User: How does a small helical binder cover a surface where oily side chains, which are best buried, lie beside acidic ones that need water or a polar partner? That is the problem on this polymerase beta nucleotidyltransferase domain-containing protein from Bacillota.

Target: MASVPQPIQEIISDYLQRVGNQIKIDKVILFGSYAKGQFSNDSDLDLAVFSDDFIGMEPIERFRLLFLQAADYGLDLQPLAFTISDLTEPAGIVAEILNTGQEITITGTFRPSDEVRRG

Starting minibinder: MKKKKKEEYEKTFAIIAKVFEIAKKAKDIDEAKEIMKKAIEKISEDDDPEIVRFAKKAFKYFLIYLKHEKSQ

Backbone model:
């Protein structure tokens, strides 16, 4: 699993909290160069945000919600908006995101299946 | 600086919204892409590099959206 540096994890967590105050976030996938561990200062931080609260929002409303909050960070955040139905029969870019991306927990911790020990 | 920057983002957002409404009516993705490219060139003439980058990310987002919609 690719490691995202701690300061970037904190930015993603803070961003998702701000977005989550406005919509119910159902799933988030980090994809692109950050998910592959191949990023630089010029790389976009690509986040696929899945929410059924986007149903009924015009694309410009989705962009306003996702991007105006992203402008405050020192990263090139590139959020994309999808619905849960895009996950059930994924095609095109959603299929690529699922094949190459990493799911992010919305709680701000990156310790999935934590009741653990190693197992 | 903070108030000025927020106002610049809001003005740029309004321009982006108008451009996207035009691009939605394009006959195909290539025409939509050309509409957005011309808008970027216009924005690049007068705005800070940060605002231009914001606009480029917005049009990348909308191009992906239009491609996704057409594949449905």
């Amino acid at each position: 699993m690719a490691s995202v540096p701690q300061p970037i994890q904190e930015i993603i967590s803070d961003y998702l909290q701000r977005v989550g105050n406005q919509i119910k976030i159902d799933k988030v996938i980090l994809f692109g160069s950050y998910a592959k561990g191949q990023f630089s200062n010029d790389s976009d931080l690509d986040l696929a945000v899945f929410s059924d609260d986007f149903i009924g929002m015009e694309p410009i409303e989705r962009f306003r919600l996702l991007f105006l909050q992203a402008a405050d960070y020192g990263l090139d955040l590139q959020p994309l908006a999808f619905t849960i139905s895009d996950l059930t029969e994924p095609a095109g870019i959603v299929a690529e995101i699922l094949n190459t991306g990493q799911e992010i927990t919305i709680t701000g911790t990156f310790r999935p299946s934590d009741e653990v020990r190693r197992g | 600086m903070k108030k000025k920057k927020k106002e610049e983002y809001e003005k740029t957002f309004a321009i982006i919204a108008k451009v996207f409404e035009i691009a939605k009516k394009a006959k195909d993705i290539d025409e939509a892409k050309e509409i957005m490219k011309k808008a970027i060139e216009k924005i690049s003439e007068d705005d800070d590099p940060e605002i231009v980058r914001f606009a480029k990310k917005a049009f990348k987002y909308f191009l992906i959206y239009l491609k996704h919609e057409k594949s449905q």

Expert: The binder's first and third helices lie over target P59, I60, F63 and F67, while binder R53 and K57 pair with target D76. Every structure and binding outcome here is a model's prediction, with no measurement behind it.

User: What happens with K57I and Y65T, both in the third helix?

Expert: Predicted binding is essentially unchanged, so the start remains the working design. Binder I57 gives up the salt bridge to target D76, keeps the backbone hydrogen bond to target Q78 and reaches target F63 and F67, perhaps an even trade. Binder T65 still touches target P59.

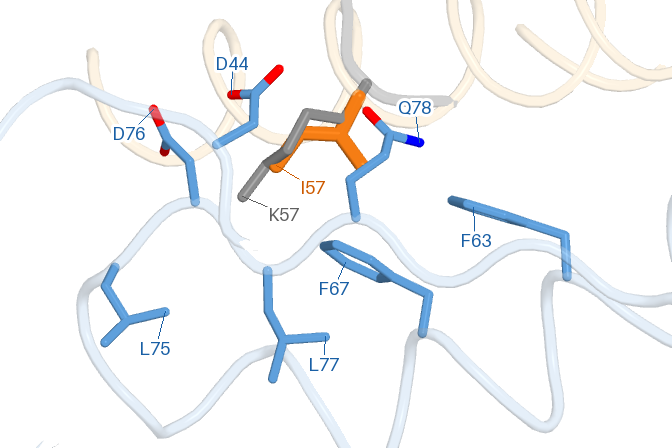
K57I near target F63, F67, D76 and Q78, with the old side chain gray, the new one orange and target residues blue. Dashes in these pictures mark polar contacts in a single prediction; the text counts only contacts that most of the models share.

User: And F54P, in the same helix?

Expert: It is predicted to be tolerated, but is not kept. Binder position 54 switches from target F63 to F67. Proline usually strains a helix, and the contacts don't explain why no cost appears.

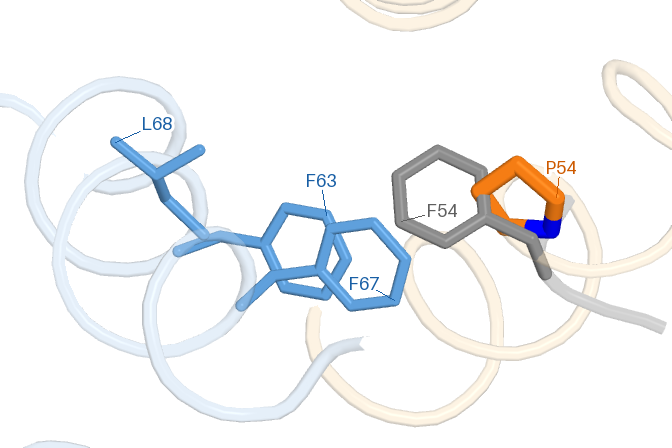
F54P beside target F63, F67 and L68.

User: What about F20R, in the first helix, with K57Q?

Expert: The pair scores below the working design. Binder R20 still meets target P59, but binder Q57 only grazes the target, losing the salt bridge and backbone hydrogen bond. Either that loss or a new charge beside a nonpolar patch could be responsible.

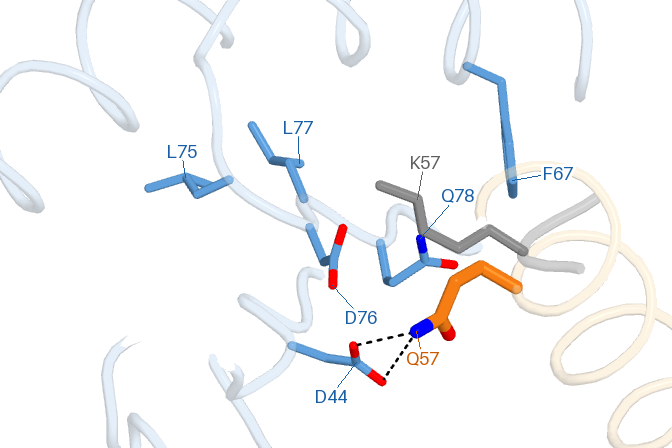
K57Q near target F67, D76 and Q78.

User: How do F62M and Y65M fare?

Expert: They score level with the working design, which stays. Binder M62 holds target I60 and F63 but releases target P59, and binder position 65 moves from target P59 to F82. Neither third-helix ring seems essential here.

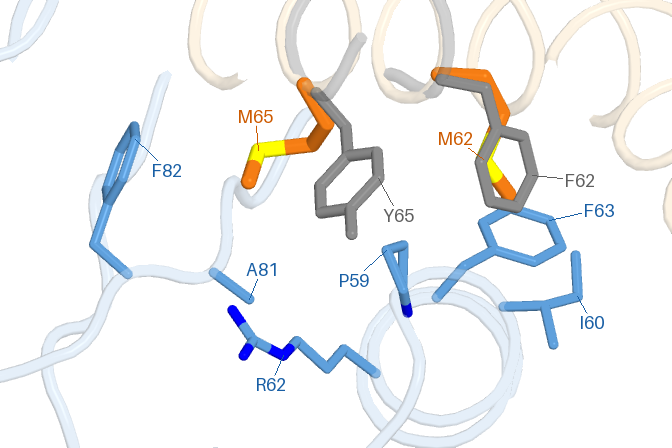
F62M and Y65M among target P59, I60, F63 and F82.

User: What do F13N and Y61L do?

Expert: Predicted binding is sharply reduced. Binder F13, in the first helix, normally covers target I60, F63 and R64, and binder Y61 covers target F63, F67 and L80. The variant cannot be placed reliably, so blaming a polar asparagine on an oily surface is only a guess.

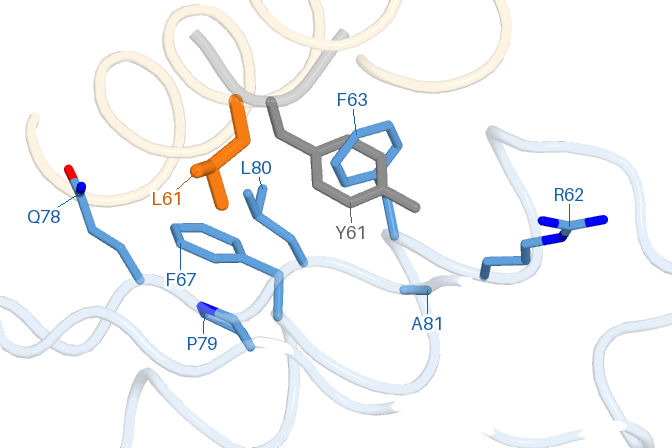
Y61L with target F63, F67 and L80.

User: And F13L with A58K?

Expert: This step is predicted to be severely damaging, again with no trustworthy placement. Binder A58 sits against target F63, where a long, charged lysine would plausibly fit badly, though losing the ring of binder F13 may also matter.

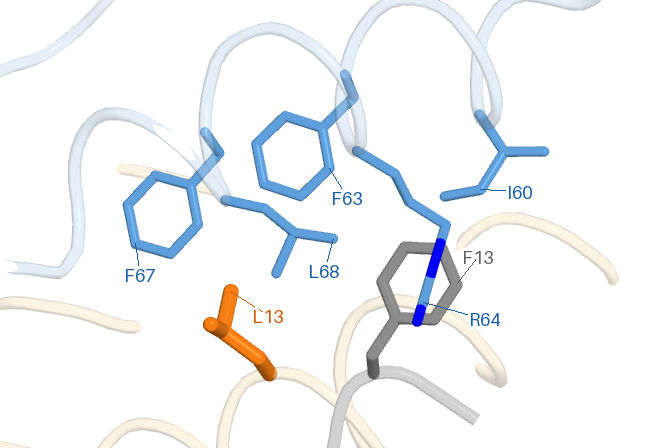
F13L with target I60, F63 and R64.

User: What comes of K57R and F62Y?

Expert: Predicted binding holds steady, and neither is adopted. Binder R57 lies along target D76 and Q78, exchanging lysine's polar links for a hydrogen bond to the backbone of target L77. Binder Y62 retains only target P59, while binder F20 picks up target I60, possibly compensating.

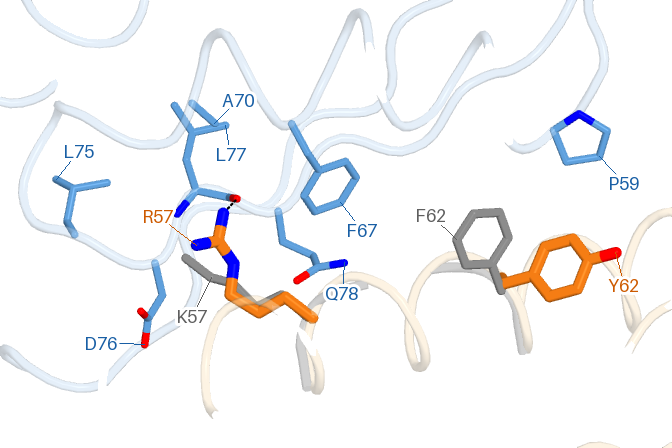
K57R and F62Y near target P59, D76, L77 and Q78.

User: Suppose F62Y comes with Y65F?

Expert: The combination is predicted to be tolerated, leaving the working design as it is. Binder Y62 again lets go of target I60 and F63. Binder F65 rests on target P59 as tyrosine does, suggesting that the hydroxyl there contributes little.

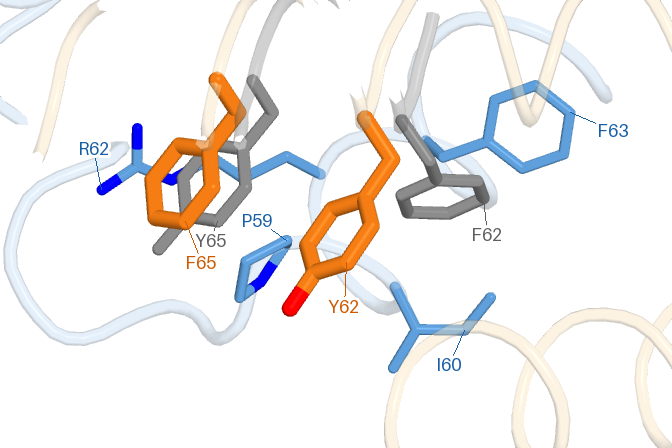
F62Y and Y65F beside target P59, I60 and F63.

User: What about K57L and Y61A?

Expert: They are predicted to boost binding greatly, and both enter the working design. Binder L57 loses the salt bridge but lies against target D76 and Q78, keeping the backbone hydrogen bond. Binder A61 still touches target F63 and F67, though no longer target L80.

In the first helix, binder F20 gains target I60 and F63, and binder E10 gains target L68, while in the third, binder F54 and A58 leave target F63. Removing the bulky tyrosine may let the helices settle differently, but neither mutation is tested alone.

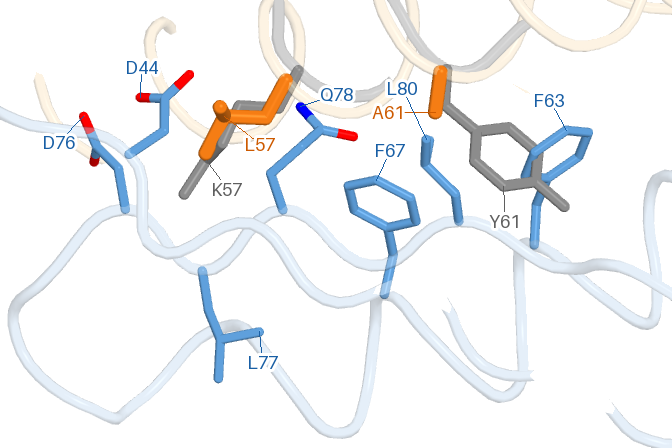
Y61A and K57L among target F63, F67, D76 and Q78.

User: From there, what does A58V do?

Expert: It scores far below the new working design. Binder position 58 moves from target F67 to F63, and the whole binder shifts. Binder F20 loses target F63, and binder E50 approaches the like-charged target D76. The extra bulk appears hard to accommodate among these neighbours.

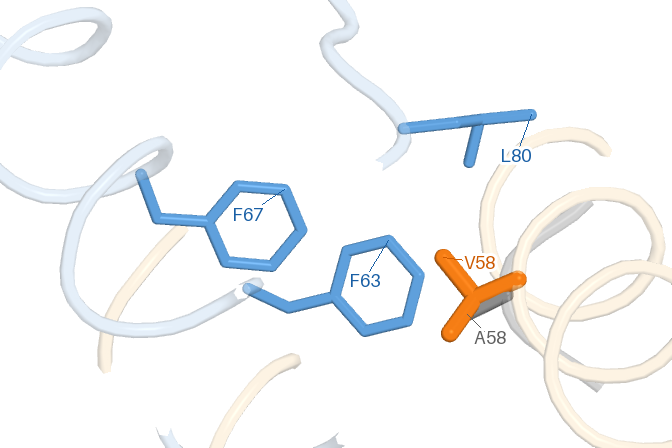
A58V near target F63, F67 and L80, with the old binder overlaid on the new pose.

User: And F13L with A58L?

Expert: Together they are predicted to diminish binding. Binder L58 spans target F63 and F67, but binder L13 slips off target I60 and F63, touching target R64 and L68. Leucine may be too small to replace that ring, although the two effects are not separated.

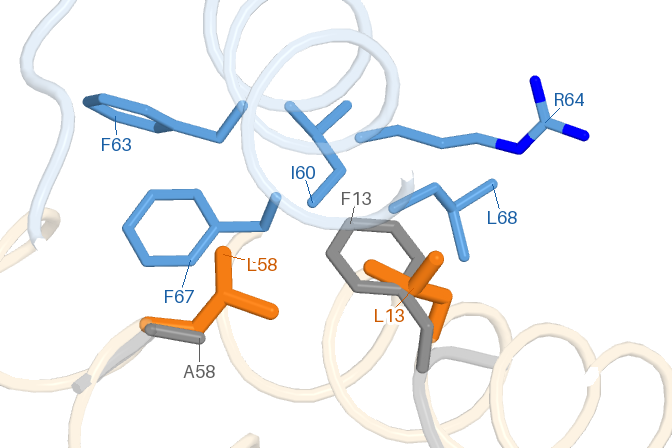
F13L and A58L among target I60, F63, R64, F67 and L68.

User: How about A17N, in the first helix, with L57I?

Expert: Predicted binding falls steeply. Binder N17 puts a polar amide against target I60, which binder F13 no longer reaches. Binder I57 adds target F67 but loses the backbone hydrogen bond to target Q78. Isoleucine is tolerated in the first step, which casts some suspicion on asparagine, though the background differs.

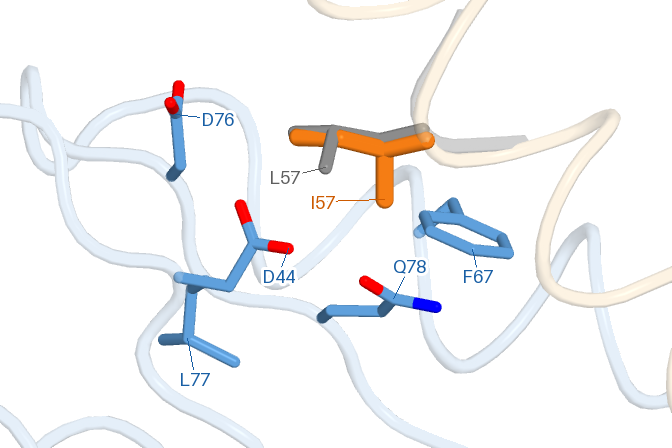
L57I beside target F67, D76 and Q78.

User: What follows from A61V and Y65Q?

Expert: The pair is predicted to be highly damaging. Binder V61 trades target F67 for Q78, and binder L57 loses its backbone hydrogen bond. Binder Q65 leaves target P59 and F63 for target L80 and a hydrogen bond to the backbone of target A81. New polar contacts apparently fail to repay the disturbed packing.

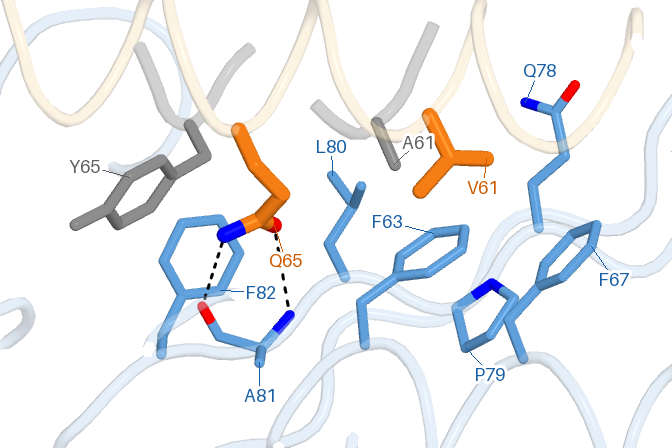
A61V and Y65Q near target F63, Q78, L80 and A81.

User: And R53Y alone, in the third helix?

Expert: Predicted binding is greatly reduced. Tyrosine still touches target D76, but offers a neutral hydrogen bond in place of arginine's salt bridge. With binder K57 already gone, that charge pairing is probably especially valuable.

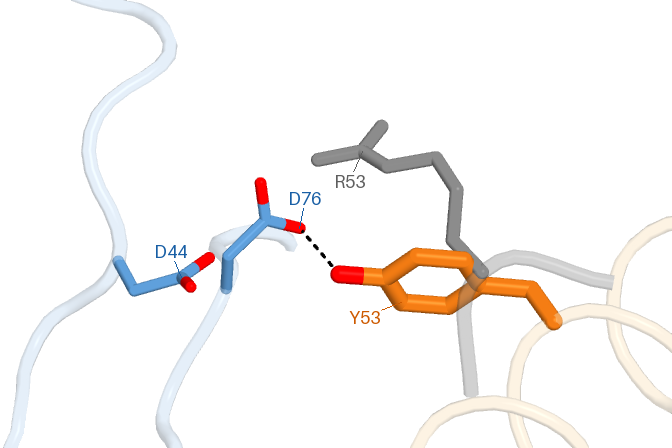
R53Y with target D44 and D76.

User: What do F54W and F62M give?

Expert: Predicted binding is improved, and both are carried forward. Binder W54 keeps phenylalanine's contacts with target F67 and A71, adds target L68 and hydrogen-bonds to the backbone of target F67. Binder M62 keeps target F63 but drops target I60. Tryptophan's broader ring and NH donor offer a likely explanation, though the mutations arrive together.

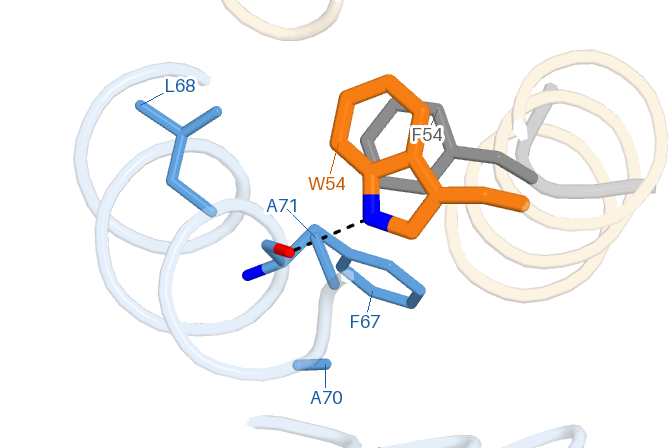
F54W against target F67, L68 and A71.

User: What does A58V do on this background?

Expert: It is predicted to be advantageous and joins the working design. Valine now stays on target F67, as alanine does, presumably burying more nonpolar surface. The earlier A58V variant lacks only F54W and F62M, so one or both evidently change how valine fits.

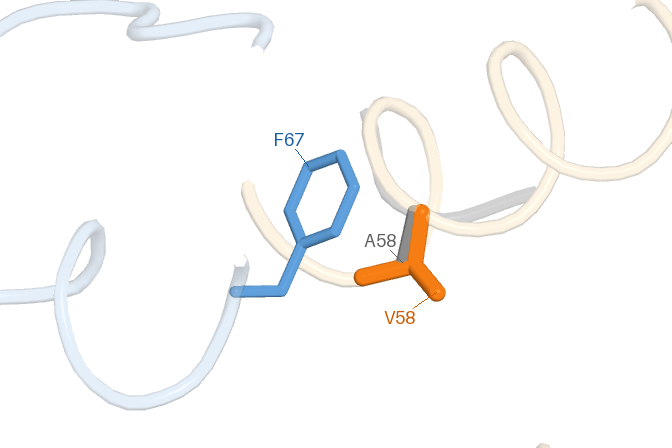
A58V beside target F67.

User: Which design comes out best overall?

Expert: The one carrying F54W, K57L, A58V, Y61A and F62M. It scores far above the start, with a confidently predicted interface.

Final design: MKKKKKEEYEKTFAIIAKVFEIAKKAKDIDEAKEIMKKAIEKISEDDDPEIVRWAKLVFKAMLIYLKHEKSQ

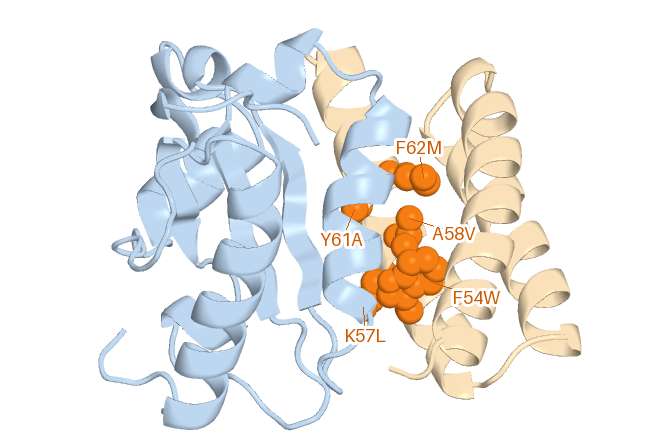
The final complex, with the target pale blue, the binder pale orange and side chains that differ from the start as orange spheres.

User: So what does this target want from a binder?

Expert: The predictions favor nonpolar cover for target P59, I60, F63 and F67. On the binder, that means aromatic F13 and F20 around a small A17, a broad W54, leucine at 57 with its backbone bond to target Q78, and a small A61. Valine suits binder position 58 only with the W54 and M62 pair in place, while positions 62 and 65 accept several side chains.

At the rim, they favor a positive binder R53 against target D76. Binder K60 and H68 make polar links to target D44 and D86, and binder I64 covers target L80 and I93, though these positions are never varied. The predictions argue against removing the charge at binder position 53 and, less firmly because the mutations come in pairs, against polar or charged residues at 13, 17, 20 and 58, or branched ones at 61.